Mutations in an antibody Fv designed against acetolactate synthase small subunit

The target was the acetolactate synthase small subunit from Chryseobacterium.

Target sequence: MTGKKEFTVTVYMQNRTGVLNRVSIIFSRRRVNIESLNVTSSEMPGIKKVVFVLSEAEEAMRKIIRQIEKQIDVLQVYHHINSPVSAIVSNN

Starting Fv, with heavy (HC) and light (LC) chains each numbered sequentially: VH: EVQLLESGGGLVQPGGSLRLSCAASGFTFSDVTLSWVRQAPGKGLEWVSAIDLQIGITYYADSVKGRFTISRDNSKNTLYLQMNSLRAEDTAVYYCARDDSKSSDSLDLWGRGTLVTVSS VL: QSVLTQPPSVSAAPGQKVTISCSGSSSLIGAGYMSWYQQLPGTAPKLLIYDDEDRPSGIPDRFSGSKSGTSATLGITGLQTGDEADYYCGTFDNSLLAFVFGGGTKLTVL

Backbone model:
Amino acid sequence: MTGKKEFTVTVYMQNRTGVLNRVSIIFSRRRVNIESLNVTSSEMPGIKKVVFVLSEAEEAMRKIIRQIEKQIDVLQVYHHINSPVSAIVSNN
Amino acid sequence: EVQLLESGGGLVQPGGSLRLSCAASGFTFSDVTLSWVRQAPGKGLEWVSAIDLQIGITYYADSVKGRFTISRDNSKNTLYLQMNSLRAEDTAVYYCARDDSKSSDSLDLWGRGTLVTVSS
Amino acid sequence: QSVLTQPPSVSAAPGQKVTISCSGSSSLIGAGYMSWYQQLPGTAPKLLIYDDEDRPSGIPDRFSGSKSGTSATLGITGLQTGDEADYYCGTFDNSLLAFVFGGGTKLTVL
């Protein structure tokens, strides 16, 4: 409502103790509530896939994603906006 | 008025203990992270410890782990630093500082500091 | 022996521009968001820049921040004698779960 959009953020990371915690702390420190979190194995041995759903302003989320992308043991980050209403407003 | 006010500094012998307080006002205490930052005379800033007041996670610099304990009393809007096994190198002005969680990685509000002197 | 390295001092005349550098590892500076602090003589530090380049309300636009590679830079234009202070960079190290300051830079306005 106040510029917040729902995001799906997909993180591929090394399957090592503490990596998920370090990534999750980035969201916590910026007071971004994790609406859902799903952890699955990937096809690559030793690599896990973590999918977050969360709400935040687009500018703030971009800063958070940049920070996650640069963490040691984080291989790749993908994201997209889930809200169709937000996409319509952006095109006008 | 938004402010942080430190107290409890003083002279203590090596090996002694001291507890610092930081009184917060003018903002919602449970919505921020508070830090202790120290500055030895004529030296730079050194971050010491922090607590996320919403979720209770604590952080410590390696130089103070096992000797210092950060805590709070939410009913008094007060942050504490319990300092044990004090050493001469702990002599410093100790500041209380707020991390505005929305801008993260920054300390946007500072107290005036309280002096701790560790001397024989 | 800070993991963030700043020059110990810089100087310039009133009205001139000065830059203060802050160097560190790519995992620290590249992965973090940098902040800058001013400490006037005998006072507590004050936040000047956060999130690499943003200014808090009340900080004039002659203070600027930027970051490139493994270096962050504080720029100050239109130097005034009141800008004489110590300047610190800082960031949160997500690997160590600890905040880190640079060693500080003394600015002299001559």

All structures and binding effects were computed, and none was measured experimentally.

(1) HC D52S, LC G30W and LC D52E were predicted to impair binding relative to the starting design, which remained the baseline. HC D52 in CDR-H2 had formed a salt bridge with target R31, and LC D52 in CDR-L2 another with target R66. LC G30 had only grazed target R66 and K70. The variant could not be placed reliably, so lost charge and added bulk were both possible causes.

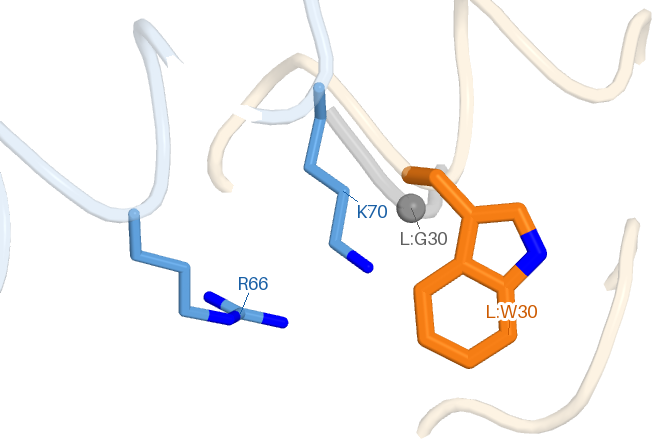
LC G30W is shown with target R66 and K70, with the old side chain gray, the new one orange and target residues blue. Dashes in these pictures mark polar contacts in a single prediction; the description keeps to bonds found in a majority of the models.

(2) With HC D31N and LC Y33D, predicted affinity was lower. HC D31 had made only marginal contact with target R31. LC Y33 in CDR-L1, however, had packed against target R30, K63, R66 and Q67, and hydrogen-bonded to R66 and the K63 backbone. No dependable pose emerged, but aspartate probably could not replace the ring's broad contact, despite the basic surroundings.

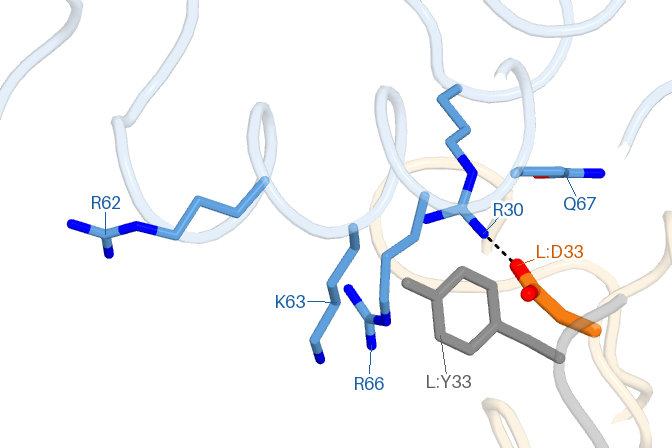
LC Y33D is shown with target R30, K63, R66 and Q67.

(3) The combination of HC D99N, LC G32R and LC Y33D was predicted to be strongly deleterious. Besides removing the tyrosine, it neutralized the CDR-H3 acid paired with target R29 and added a positive charge near target R66. Both additional changes plausibly disfavored this basic surface, although the binding geometry was uncertain.

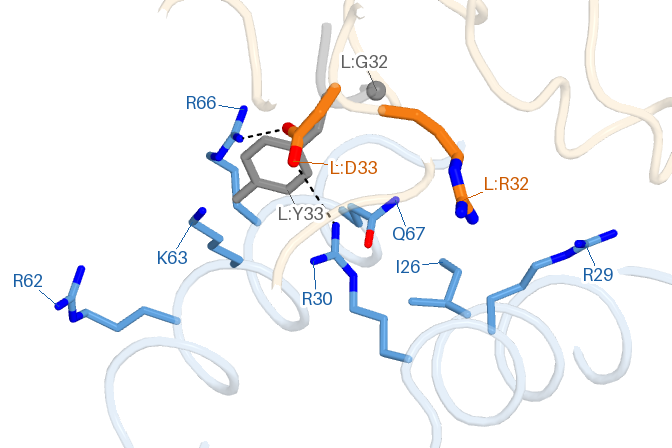
LC Y33D and G32R are shown with target residues including R30, K63, R66 and Q67.

(4) For HC S103W, LC Y33W and LC D52E, the predicted effect was negative. LC W33 still packed against target K63, R66 and Q67 and hydrogen-bonded to Q67, but lost the tyrosine's hydrogen bonds and its packing with R30. LC E52 paired with target K70 instead of R66. HC W103 gained a backbone hydrogen bond to target R30, while HC S101, HC S104 and LC A31 lost contacts. The larger side chains may have displaced their neighbors.

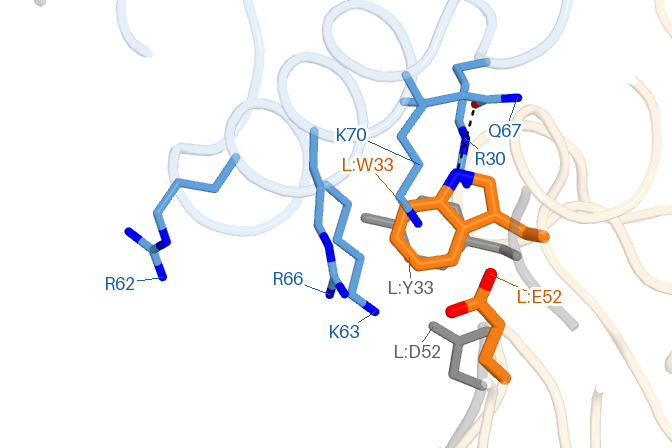
LC Y33W and D52E are shown with target R30, K63, R66, Q67 and K70.

(5) Predicted binding was reduced by HC S104E, LC Y33Q and LC S95T. HC E104 replaced a hydrogen bond to target R30 with a salt bridge, and LC T95 remained at the fringe of target R22. LC Q33 hydrogen-bonded to target R30 and packed against Q67, but no longer engaged K63 or R66. The salt bridge from LC D52 to target R66 also disappeared. The new ion pair apparently did not offset these losses.

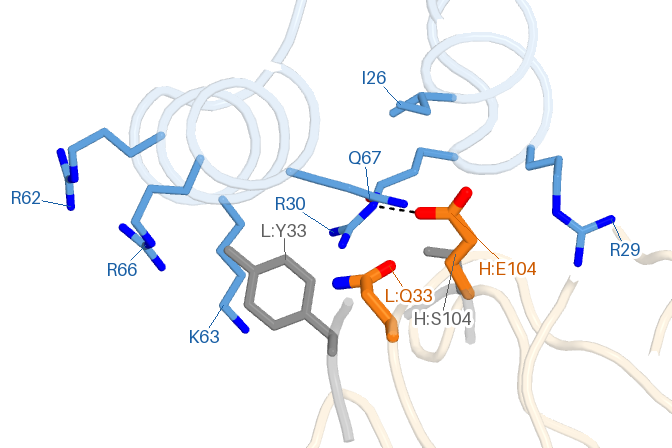
LC Y33Q and HC S104E are shown with target residues including R30, K63, R66 and Q67.

(6) LC F92W and N94D, both in CDR-L3, gave lower predicted affinity. LC F92 had rested against target R29, and LC N94 had hydrogen-bonded to the target R22 backbone. Aspartate lacks the amide's hydrogen-bond donor, and tryptophan needs more room, but without a reliable model neither explanation could be checked.

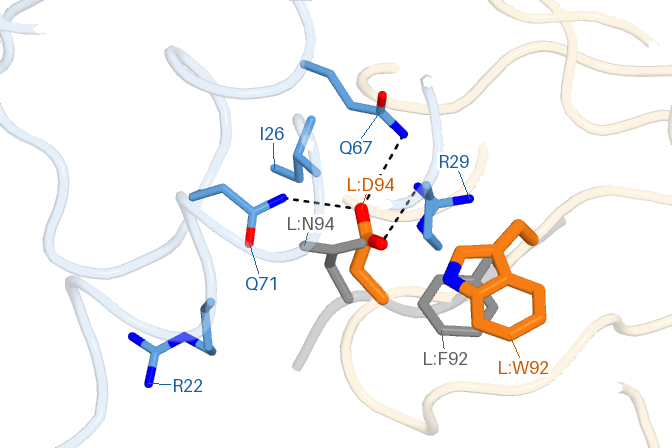
LC N94D and F92W are shown with target R22, I26, R29, Q67 and Q71.

(7) LC D52S, F92Y and L97P were predicted to be deleterious. LC Y92 and P97 preserved packing with target R29 and I25, respectively, whereas LC S52 gave up the bridge to target R66. HC D99 also lost its bridge to target R29, and HC S101 and S104 lost contacts. New interactions, including one between HC D105 and target R30, seemingly did not compensate. The starting design was still the baseline.

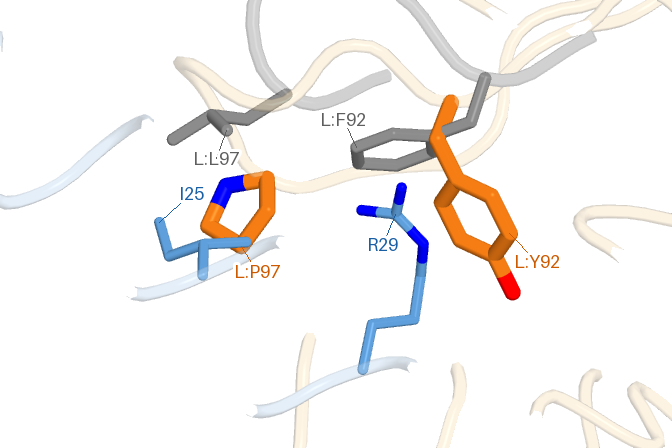
LC F92Y and L97P are shown with target I25 and R29.

(8) HC D99E, HC D105N and LC G32N were predicted to improve binding, and this variant became the baseline. HC E99 kept the salt bridge to target R29, while HC N105 lost the aspartate's bonds to target R29 and Q67. LC N32 lightly touched target Q67 and Q71. Backbone hydrogen bonds appeared between HC S104 and target R29 and between LC A31 and target Q71, but LC Y33 and D52 lost interactions with target R66. These mixed changes did not clearly explain the gain.

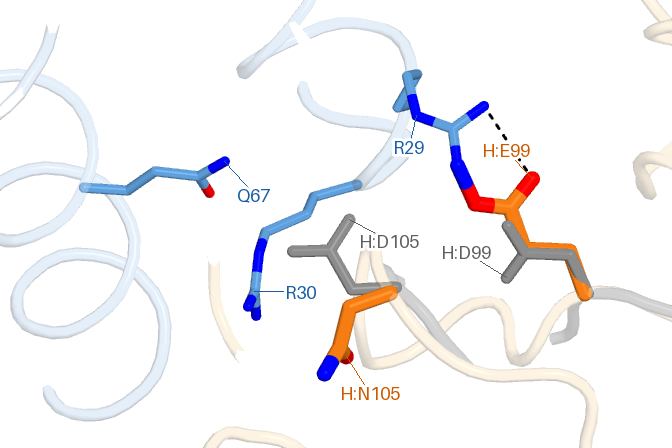
HC D105N and D99E are shown with target R29, R30 and Q67.

(9) Predicted affinity was much lower with LC N32S, N94D and L97I. LC N94 had bonded to the target R22 backbone and packed against I26, whereas the aspartate made only glancing contacts. LC I97 lost the leucine's packing with target I25, and LC S32 no longer reached target Q71. The result suggested that the hydrophobic I25/I26 patch was poorly served by a charged neighbor and reduced packing.

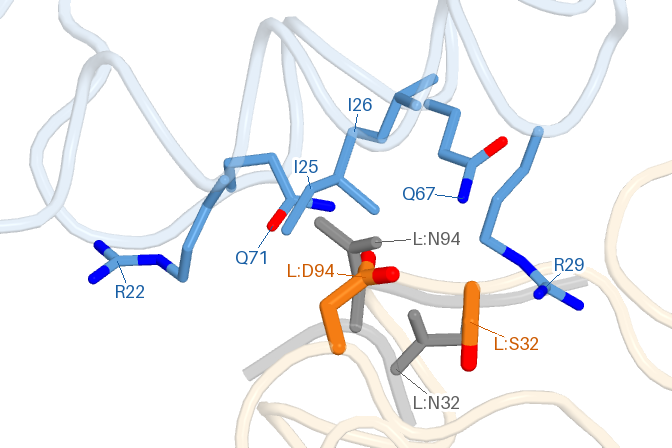
LC N94D and N32S are shown with target R22, I25, I26, Q67 and Q71.

(10) HC S104T, LC A31S and LC Y33R had a strongly negative predicted effect. In the baseline, HC S104 had contacted target R29, LC A31 had engaged target K70 and Q71, and LC Y33 had packed against target K63 and Q67. The variant's pose was unresolved. Charge repulsion was a plausible contributor, since the arginine replaced a ring near target R30, K63 and R66.

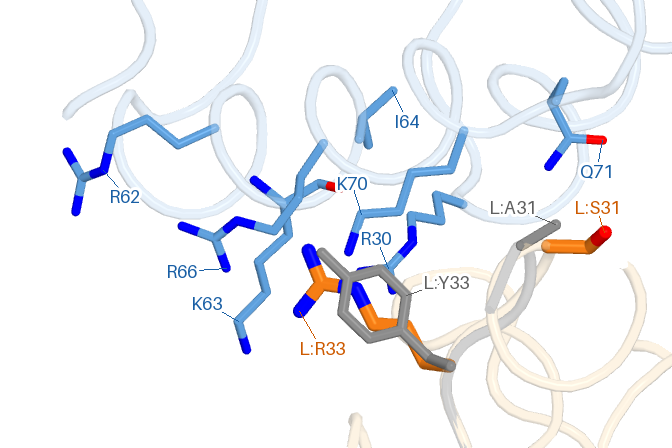
LC Y33R and A31S, overlaid on the earlier design's pose, are shown with target R30, K63, R66, K70 and Q71.

(11) HC N105D and LC N94Y were predicted to be beneficial, and both were carried forward. The restored HC aspartate formed salt bridges with target R29 and R30, where asparagine had made no stable contact. LC Y94 gave up the bond to the target R22 backbone but packed against I25, I26 and R29 and hydrogen-bonded to R29. An aromatic ring suits this helical surface, where it can cover both isoleucines and an arginine side chain. LC N32 also gained a hydrogen bond to target Q71. Either mutation could have supplied the improvement.

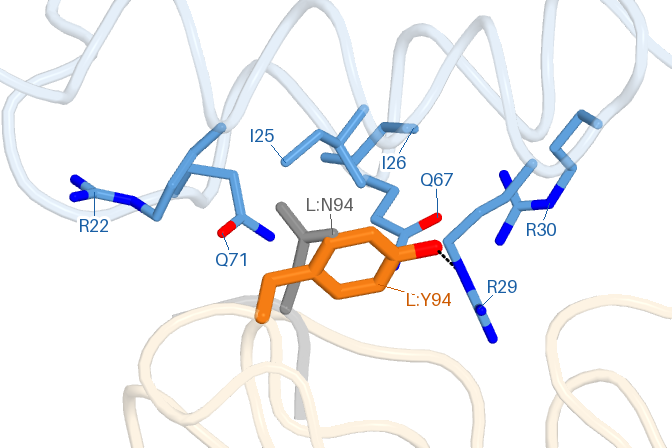
LC N94Y is shown with target residues including I25, I26 and R29.

(12) HC S104F and D105N were predicted to impair binding. The phenylalanine packed against target R30 and K63, extending the serine's slight contact, but the asparagine lost both salt bridges to target R29 and R30. LC S27 also lost contact with target I72. Together with variant 11, this suggested a preference for an acid at HC 105, although variant 8 had improved without one.

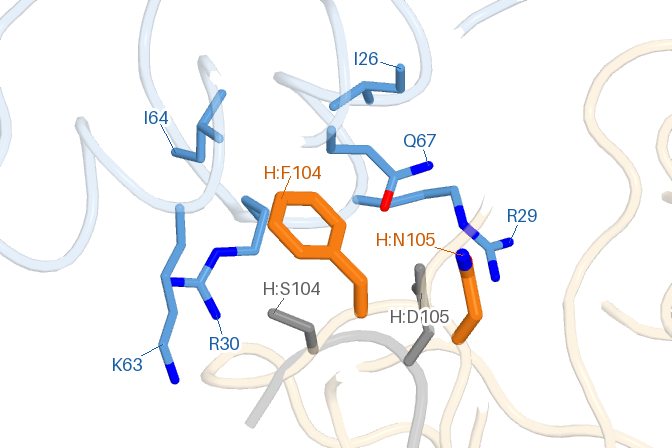
HC S104F and D105N are shown with target R29, R30, K63 and Q67.

(13) With HC Q54R, HC S104P and LC M34V, predicted affinity was higher, making this the new baseline. HC R54 kept the glutamine's packing with target R31 and added a hydrogen bond to the target S28 backbone, despite bringing like charges together. HC P104 packed against target R30 and may have stiffened CDR-H3. LC position 34 had no stable target contact before or after. HC V32 and D52 lost their bonds to target R31, and LC Y94 its hydrogen bond to target R29, so the contacts explained the gain only partly.

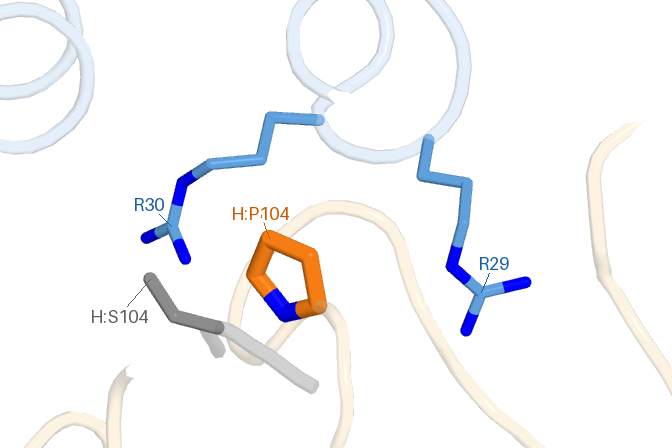
HC S104P is shown with target R29 and R30.

(14) Predicted binding was sharply reduced by LC Y33H and Y94Q. LC H33 hydrogen-bonded to target R30 and packed against Q67, but lost the tyrosine's packing and backbone bond at K63. LC Y94 had covered target R22, I25, I26 and R29, whereas glutamine retained only I26. LC N32 also lost its bond to target Q71. Shrinking both aromatic contact surfaces probably accounted for the decline.

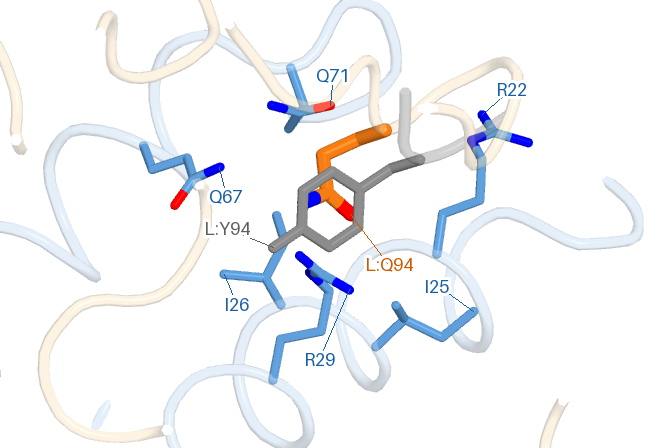
LC Y94Q is shown with target residues including R22, I25, I26 and R29.

(15) For HC L107M, LC S95I and LC L96H, the predicted effect was positive, and all three were retained. LC I95 packed against target R22, which serine had only brushed, plausibly by covering the arginine's aliphatic portion. HC position 107 and LC position 96 had no stable target contact before or after, so any contribution from them was presumably indirect. HC Y59 gained a hydrogen bond to target R29, and HC S101 regained packing with target R31.

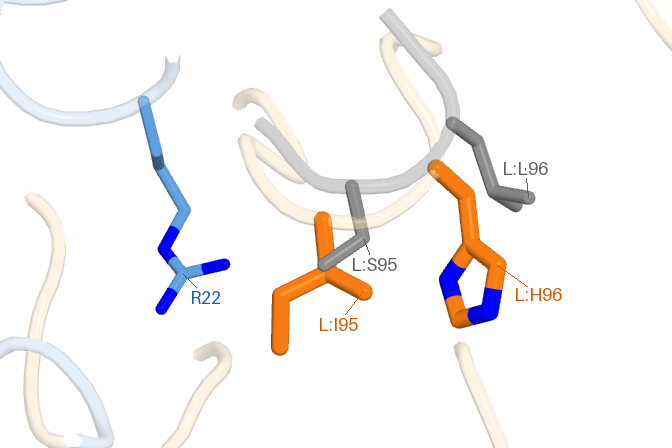
LC S95I and L96H are shown with target R22.

Variant 15 was the best design overall, with a confidently modelled interface and much higher predicted affinity than the start. It carried HC Q54R, D99E, S104P and L107M, and LC G32N, M34V, N94Y, S95I and L96H.

Final sequence: VH: EVQLLESGGGLVQPGGSLRLSCAASGFTFSDVTLSWVRQAPGKGLEWVSAIDLRIGITYYADSVKGRFTISRDNSKNTLYLQMNSLRAEDTAVYYCAREDSKSPDSMDLWGRGTLVTVSS VL: QSVLTQPPSVSAAPGQKVTISCSGSSSLIGANYVSWYQQLPGTAPKLLIYDDEDRPSGIPDRFSGSKSGTSATLGITGLQTGDEADYYCGTFDYIHLAFVFGGGTKLTVL

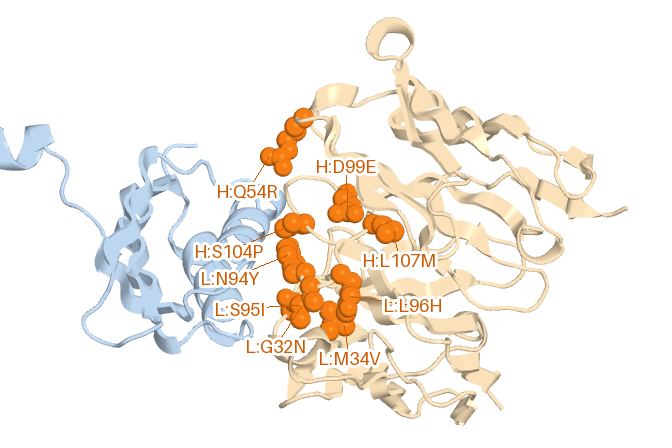
The final complex is shown with the target pale blue, the binder pale orange and side chains differing from the start as orange spheres.

Although no mutation was tested alone, the predictions favored a binder that combined acidic and aromatic side chains against this basic surface. In the final model, HC E99 and D105 paired with target R29, LC D51 with target R30 and K63, and LC D54 with target K63. Tyrosine was favored at LC 33, against target R30, K63 and Q67, and at LC 94, against target R22, I25, I26 and R29. Nonpolar packing from LC F92, I95 and L97 and HC P104 supported these contacts, while the LC N32 amide bonded to target Q67 and Q71 and HC R54 reached the target S28 backbone.

The predictions disfavored every variant that replaced LC Y33, even with another aromatic residue, and those with aspartate or glutamine at LC 94. They also disfavored the variants that placed arginine in CDR-L1, near target K63 and R66. Salt bridges alone were an unreliable guide, since those from HC D52 and LC D52 were lost as predicted binding improved, and adding one at HC 104 did not rescue a variant lacking LC Y33.